# Nanobody substitutions against a bacterial nucleotidyltransferase

The target was a bacterial nucleotidyltransferase: MNERPTDFAGLLKQLLDTGVEFILVGGLAGNVHGAARATYDVDIVYRRTPDNLRRLTDALAPLQPYLRGAPPGLPFVLDVETLARGLNFTLRTTLGDLDLLGEVTGGGTFDALVSDTIGITLFGVECRCVSLETLIRLKQAAGRPKDLEALAELEAMYEEQDRA

The starting nanobody, numbered sequentially along its chain, was: EVQLVESGGGLVQPGRSLTLSCAASGFTPSVLGEGWYRQAPGKQRELVAAINPYGTNYADSVKGRFTISRDNAKNSIYLQMNSLRPEDTALYYCARALFDSDLNIKFVWGQGTQVTVSS

Backbone model:
């Protein structure tokens, strides 16, 4: 049971206010492009440069991040050393669930994706989001049942844009 | 593939002590943290003690009686259980959070070792 709805605006503002370099992906990116499918977490591709890892730890420190699915009560500290040792992190924070992707299947790293993004305004903040075409590619590559379910809507939206 | 193997459980009288051991077999990638958990019949699995590079954490019910420790050379953790009580009767598990070969976090559990404290 999730008793803590995700504060999408709060999470995005926290990341942007600290200067974290990221690209919005996942279900929220789908909503940016007009998908009606409900989403419950924020998914980002983060740049894995040393300075950005430091900014990311600074942004998340006040949000009490911990690992979703971890053995109960296992202590976890999200610091630069831990971020540098891993690639993908599935977190729960006081502002909601946040997935940090150092690399995404079908799209690669931040640097591989950054040319396939658009500038958007969401909840009053400006950030980068993958294009609809790229989001479709990412969902196709991921191939999980929920990703495949999302594809039909995204592809229909993409075809409507082509006709416009 | 990492496997965790617990040992040291058994049947003991109240007031006695036991030491549990948890060893990893195979190559162990970077470890984020590790701990001892227990599950009594009909209850949920609960944290007993945990350890990471920043310190230790204990359940209130075992503070002052149980001590977790780590031997890096043997890649093992231990649980020293003193002044055992009937309510400590449970199946005791060790668990680790670690990075797998794809640099994703994985949680690994042992099969457990039974501790029975009979009055």
């Amino acid at each position: 049971m999730n008793e803590r709805p995700t504060d999408f605006a709060g999470l995005l503002k926290q990341l942007l206010d600290t200067g974290v370099e990221f690209i919005l992906v996942g279900g929220l990116a789908g909503n940016v492009h007009g998908a009606a499918r409900a989403t419950y977490d924020v998914d980002i591709v983060y740049r894995r440069t040393p300075d950005n890892l430091r900014r990311l730890t600074d942004a998340l420190a006040p949000l009490q991040p911990y690992l979703r699915g971890a053995p109960p009560g296992l202590p976890f500290v999200l610091d630069v050393e831990t971020l540098a040792r891993g690639l993908n992190f599935t977190l729960r924070t006081t502002l909601g669930d946040l997935d940090l992707l150092g690399e995404v299947t079908g799209g690669g790293t931040f640097d591989a994706l950054v040319s396939d993004t658009i500038g958007i305004t969401l909840f009053g903040v400006e950030c980068r989001c993958v294009s609809l075409e790229t989001l479709i590619r990412l969902k196709q590559a991921a191939g999980r049942p929920k990703d495949l379910e999302a594809l039909a809507e995204l592809e229909a939206m993409y075809e409507e844009q082509d006709r416009a | 593939e990492v496997q965790l193997v617990e040992s040291g459980g058994g049947l003991v009288q109240p007031g006695r002590s036991l030491t549990l051991s948890c060893a990893a077999s195979g190559f162990t990638p970077s470890v984020l943290g590790e701990g001892w958990y227990r599950q009594a019949p009909g209850k949920q699995r609960e944290l007993v003690a945990a350890i990471n590079p920043y310190g230790t954490n204990y359940a209130d019910s075992v503070k002052g009686r149980f001590t977790i420790s780590r031997d890096n050379a043997k890649n093992s953790i231990y649980l020293q259980m003193n002044s055992l009580r009937p309510e400590d009767t449970a199946l005791y598990y060790c668990a680790r959070a670690l990075f797998d070969s794809d640099l994703n976090i994985k949680f690994v559990w042992g099969q457990g070792t039974q501790v029975t404290v009979s009055s």

Every structure and every effect on binding here was predicted by computer, and none was measured.

1. S30I, G33R and L103E together gave a far poorer predicted binder than the starting design, which remained the baseline. Binder L103, in CDR3, had rested on target G86 and L87 and formed a backbone hydrogen bond with L87, while S30 and G33, in CDR1, only grazed the target. The mutant could not be placed reliably. Two new charges near target leucines may have been costly, but no single substitution can be blamed.

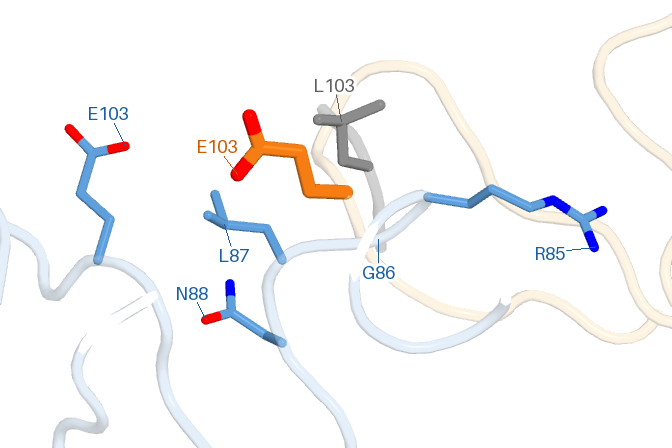
L103E is overlaid on the earlier design's pose near target R85, G86, L87 and N88, with the old side chain gray, the new one orange and target residues blue. Throughout, dashed lines are the polar contacts of just the one model drawn; only those that persist from model to model count as bonds in the text.

2. V31Q with F99S also made a much poorer predicted binder, with no dependable binding orientation. In the baseline, the backbone of binder V31 hydrogen-bonded to target R85, and the F99 ring in CDR3 lay against target R85, G86 and F89. Serine cannot cover the surface that a phenyl ring does, so F99S was the likelier cause, although it was not tested alone.

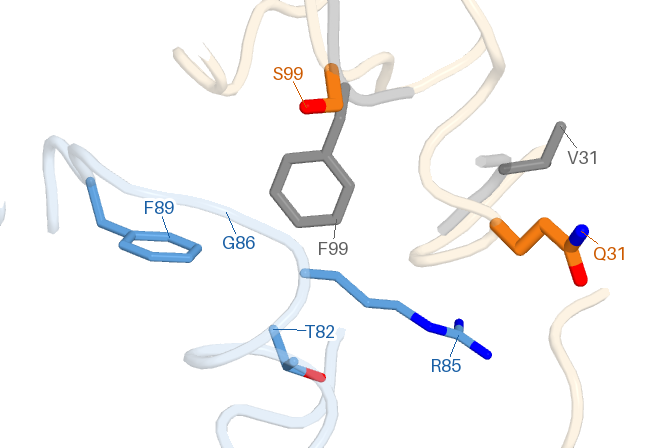
F99S and V31Q are shown with target T82, R85, G86 and F89.

3. Pairing L32T with G33K in CDR1 produced a far poorer predicted binder. Binder L32 had leaned on target T82, and G33 had sat just within reach of target L74. No trustworthy complex emerged. The pair shortened a hydrophobic side chain and put a long, charged one beside a nonpolar target residue, and either could have hurt.

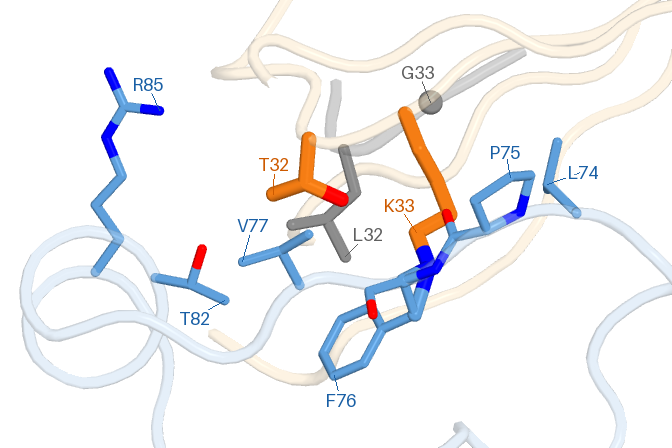
G33K and L32T appear with target L74 to V77, T82 and R85.

4. The S30R and Y54M mutant was a poorer predicted binder. Binder Y54, in CDR2, had both covered target V77 and hydrogen-bonded to D79, whereas methionine, with neither ring nor hydroxyl, found no lasting contact. Binder R30 only brushed target R85, as serine had, and the V31 backbone lost its bond to R85. Repulsion between the two arginines may have added to the loss at position 54.

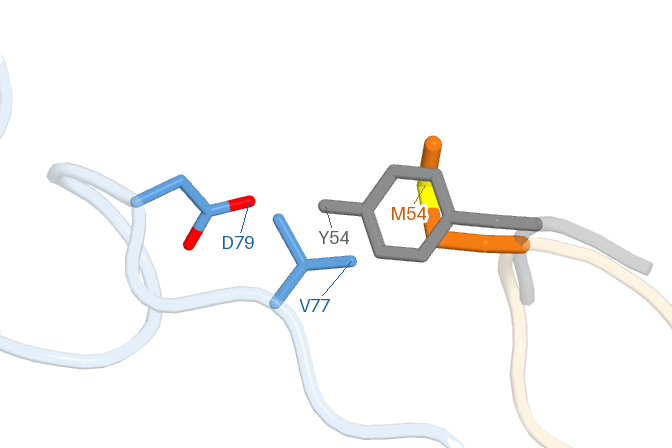
Y54M is shown beside target V77 and D79.

5. N57K, alone in CDR2, gave a better predicted binder and became the baseline. Asparagine had hardly reached target G73, but lysine hydrogen-bonded to the G73 backbone and lay against target P75. Its length probably suited this loop, since the amine can reach an exposed carbonyl while the methylene groups cover a proline ring.

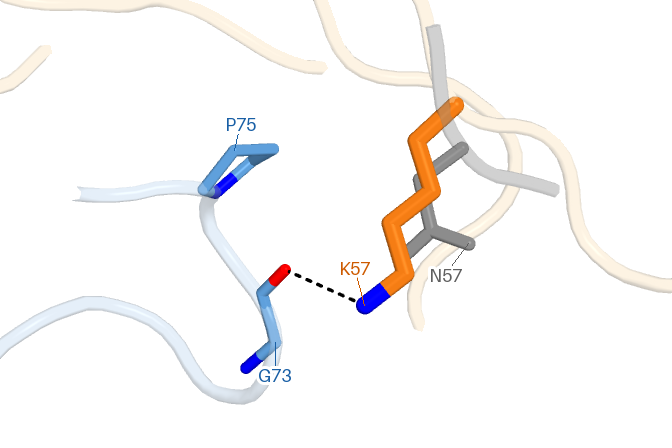
N57K is shown with target G73 and P75.

6. With E34W and N104L, the nanobody was a far poorer predicted binder than the N57K baseline. Binder N104, in CDR3, had hydrogen-bonded to target N88, and leucine could only rest against it. Tryptophan at CDR1 position 34 made no more of target L74 than glutamate had. The baseline's hydrogen bonds from binder S30 and the V31 backbone to target R85 also disappeared, so the added hydrophobic bulk seems to have been a bad exchange for polar contacts.

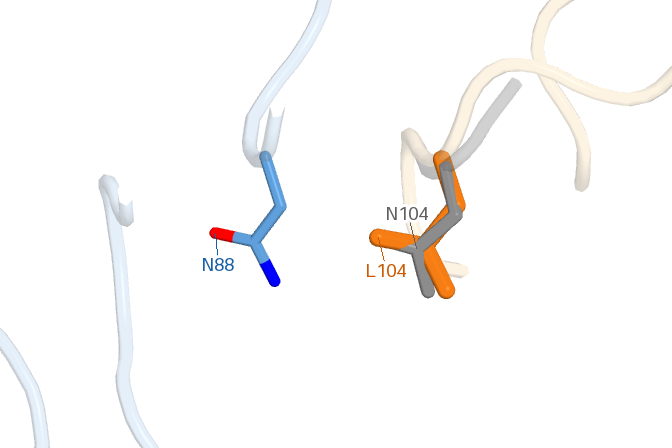
N104L appears next to target N88.

7. F107T by itself yielded a much poorer predicted binder. This CDR3 phenylalanine had spanned target L67, G69, A70 and P71, and threonine reached only P71. Binder K57 also lost its hold on target G73 and P75, and V31 its bond to R85. New packing of binder N52 on target P75 and F99 on T82 did not compensate. The large ring apparently helped seat the whole nanobody against the loop.

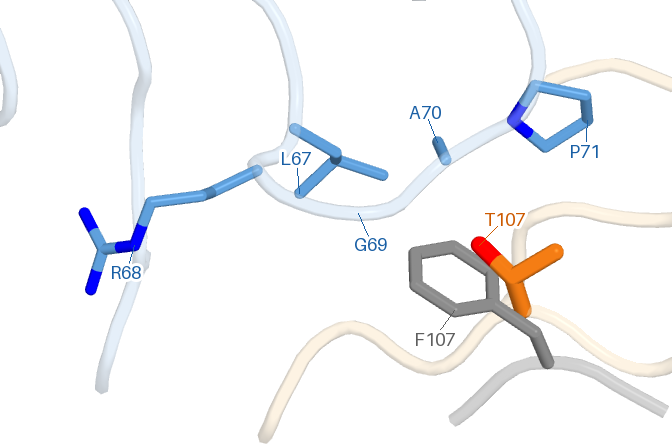
F107T is shown against target L67 to P71.

8. Y54R left the nanobody about as good a predicted binder as the baseline, and it was not kept. Arginine preserved the packing on target V77 and replaced the hydrogen bond to D79 with a salt bridge. Both side chains offer a nonpolar stretch and a polar tip, which may explain the tie. An exposed salt bridge often gains little because both charges must give up water.

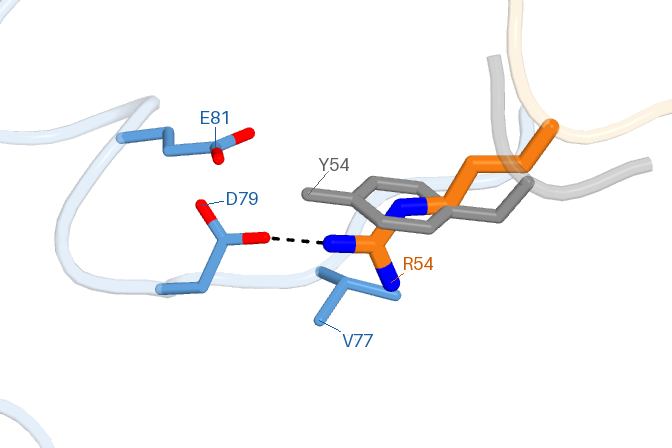
Y54R is drawn with target V77, D79 and E81.

9. G33Y resulted in a poorer predicted binder. Where glycine had only skimmed target L74, tyrosine pressed against L74, P75 and F76 and hydrogen-bonded to the backbones of P75 and V77. Elsewhere, however, binder Y37 lost its packing on target P72, A95 on P71 and F107 on L67. The ring probably acted as a wedge, making its own contacts while lifting other parts of the binder away.

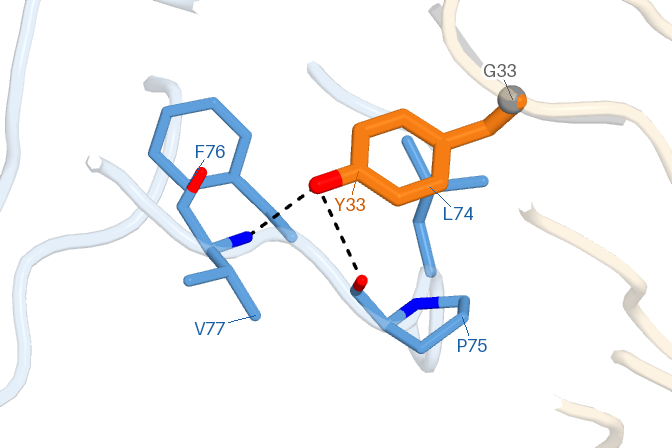
G33Y is shown among target L74, P75, F76 and V77.

10. Combining E34A, A50K and F107V made a far poorer predicted binder, for which no reliable complex was found. Binder A50 had sat on target P75, F107 had covered the loop from L67 to P71, and E34 had scarcely met L74. Losing the ring could have been enough, judging by F107T, although a lysine in alanine's small space may have contributed.

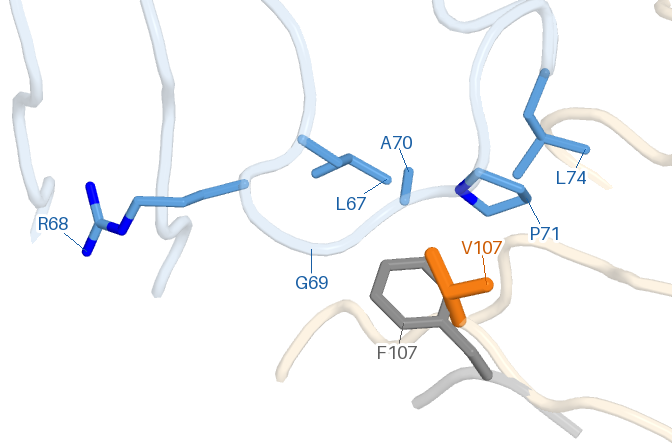
F107V appears with target L67 to P71 and L74.

11. The mutant carrying V31I, A50G and Y54H was neither a better nor a poorer predicted binder, so the baseline stood. Binder I31 kept the bond to target R85, as a backbone contact allows, and H54 reproduced tyrosine's contacts with V77 and D79. Glycine at 50 largely let go of target P75. That loss may have been balanced by new packing of binder L32 on target T82 and Y37 on L74, and by a hydrogen bond from N52 to the P75 backbone.

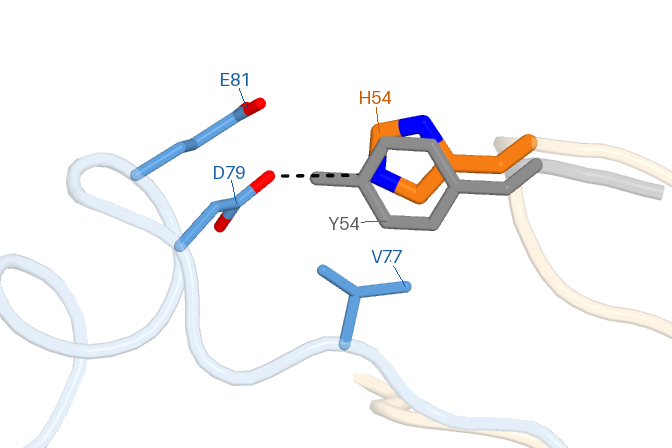
Y54H is shown near target V77, D79 and E81.

12. V31Q plus N52Y gave a comparable predicted binder and was not carried forward. Tyrosine at CDR2 position 52 settled on target P75 and V77, where asparagine had made only glancing contact with P75. In exchange, binder positions 30 and 31 lost their hydrogen bonds to target R85, and F99 came off F89. The gains and losses seemingly cancelled. That V31Q was tolerated here also pointed to F99S as the main problem in mutant 2.

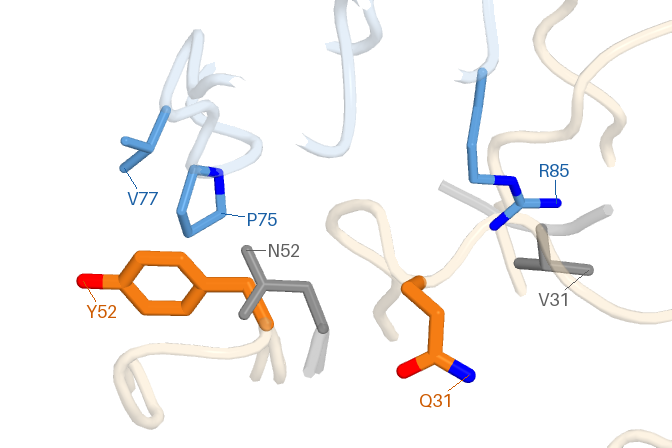
N52Y and V31Q are drawn with target P75, V77 and R85.

13. E34D, A97G and L103G added up to a poorer predicted binder. Binder positions 34 and 97 stayed at the fringe of target L74, and F107 gained packing on it. Glycine at 103 gave up leucine's packing on target G86 and L87 but paired its backbone with both L87 and N88. These contacts did not clearly explain the decline, though two new glycines may have made CDR3 too flexible.

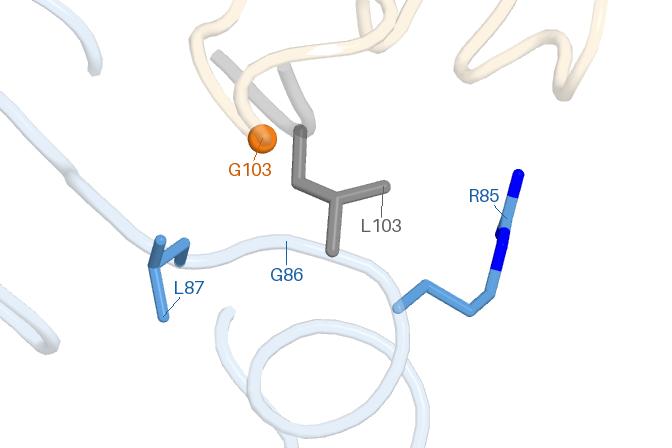
L103G is shown with target R85, G86 and L87.

14. P53Q with L103G was a better predicted binder, and both joined N57K in the baseline. Binder G103 again traded side-chain packing for backbone hydrogen bonds with target L87 and N88, at the start of a strand. In CDR2, Q53 lightly touched target E81 and R85, where proline had made no consistent contact. Neither substitution was isolated, but the result suggested that E34D or A97G had held back mutant 13, or that P53Q supplied the gain here.

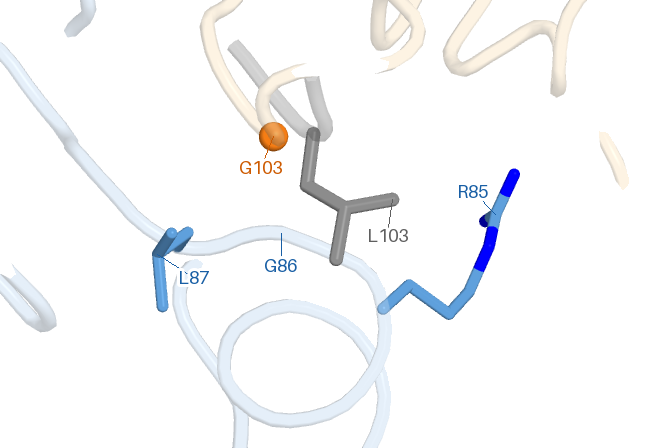
L103G appears alongside target R85 to L87.

15. Introducing A50M, A97K and F107Q led to a far poorer predicted binder than the new baseline, and its position on the target was uncertain. Binder A50 had rested on target P75, A97 had bordered L74, and F107 had lain across L67, G69, A70 and P71. Once again, removing that ring went with a large loss. The two longer side chains replacing alanines might also have crowded the loop.

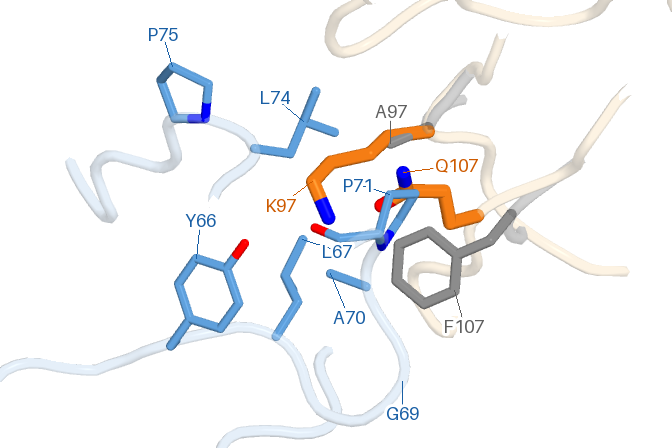
F107Q and A97K are overlaid on the earlier design's pose with target L67, G69, A70, P71, L74 and P75.

16. The Y54H, G103Q and I105K mutant was a much poorer predicted binder and had no credible docked structure. In this baseline, binder Y54 hydrogen-bonded to target D79 and E81, G103 paired with L87 and N88, and I105 in CDR3 nestled against L67 and F89. Histidine had been tolerated in mutant 11, so suspicion fell on CDR3, especially the charge placed against two hydrophobic target residues.

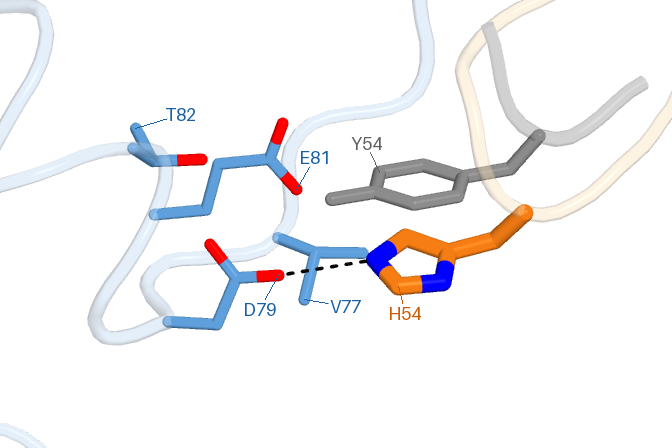
Y54H is drawn with target V77, D79, E81 and T82.

17. G103V together with I105F likewise gave a far poorer predicted binder. The mutant could not be placed with confidence, so the fate of the backbone pairing with target L87 and N88, and of the packing on L67 and F89, was unknown. Both new residues were nonpolar, which suggested a problem of shape. Phenylalanine may have been too large for isoleucine's space, or branched valine may have distorted the binder's loop.

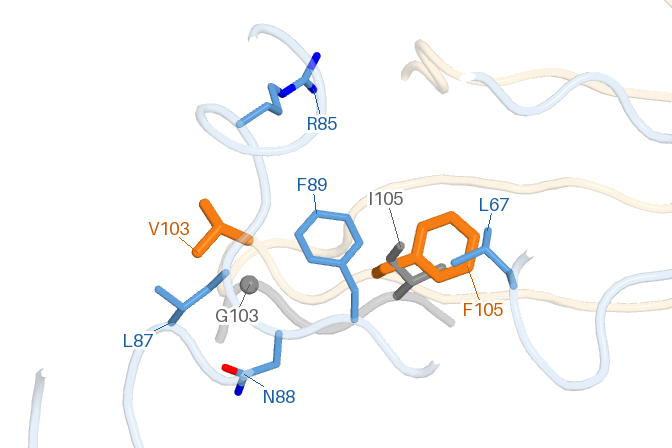
G103V and I105F are shown with target L67, R85, L87, N88 and F89.

18. S30D, G33A and N52D produced a better predicted binder, and all three were kept. Binder D30 turned a hydrogen bond with target R85 into a salt bridge, and the methyl group of A33 packed against target L74, which glycine had barely reached. Binder D52 closed onto target P75, while K57 lost its packing there. Charge pairing and the filling of a small gap were plausible reasons, but the credit could not be divided.

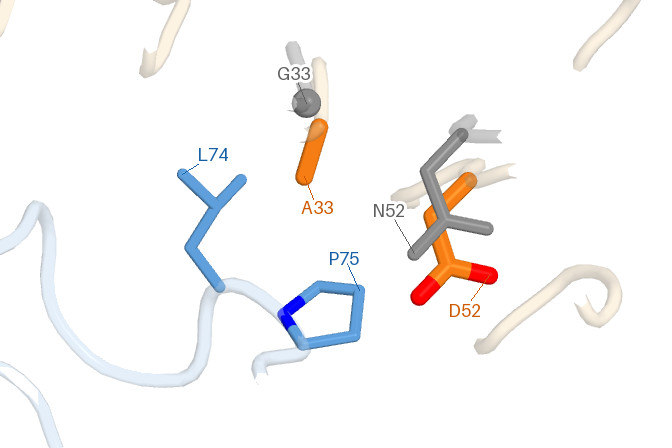
G33A and N52D appear with target L74 and P75.

The best design overall carried S30D, G33A, N52D, P53Q, N57K and L103G. It was a far better predicted binder than the start, with a confidently modelled interface.

Its sequence was: EVQLVESGGGLVQPGRSLTLSCAASGFTPDVLAEGWYRQAPGKQRELVAAIDQYGTKYADSVKGRFTISRDNAKNSIYLQMNSLRPEDTALYYCARALFDSDGNIKFVWGQGTQVTVSS

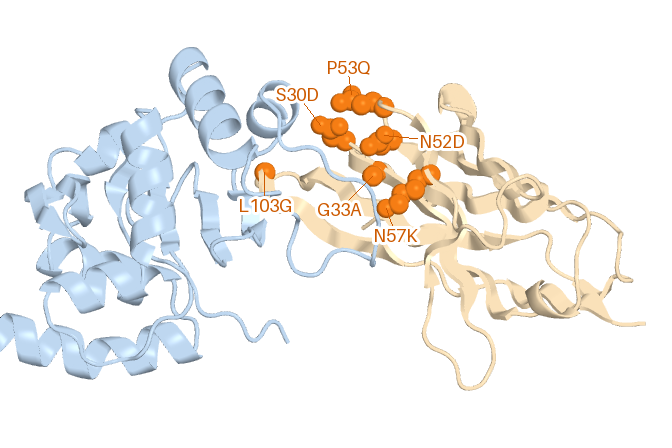
The whole final complex is shown with the target pale blue, the binder pale orange and the side chains that differ from the start as orange spheres.

The predictions favored a binder that fitted closely around the target's proline- and glycine-rich loop from L67 to V77. The clearest need was a large hydrophobic ring at binder 107, supported around target P71 by Y37, A95 and W109. Binder F99 and I105 covered the neighboring patch around target F89, and every mutant that changed either fared much worse, though always with other substitutions present.

Polar contacts completed the interface. The predictions favored lysine at binder 57 to reach the target G73 backbone, and a side chain at 54 able to both cover V77 and bond to D79, as tyrosine, arginine and histidine did. With less certainty, since they were changed only in combinations, they favored aspartate at 30 facing target R85, alanine at 33 against L74, glycine at 103 for backbone pairing with L87 and N88, and asparagine at 104 to bond with N88.

The changes to avoid, on these predictions, were smaller or polar residues at binder 99 and 107, a charge or extra bulk at 105, and large side chains at 33 and possibly 50. New contacts were no guarantee of a better predicted binder, particularly when they displaced existing ones.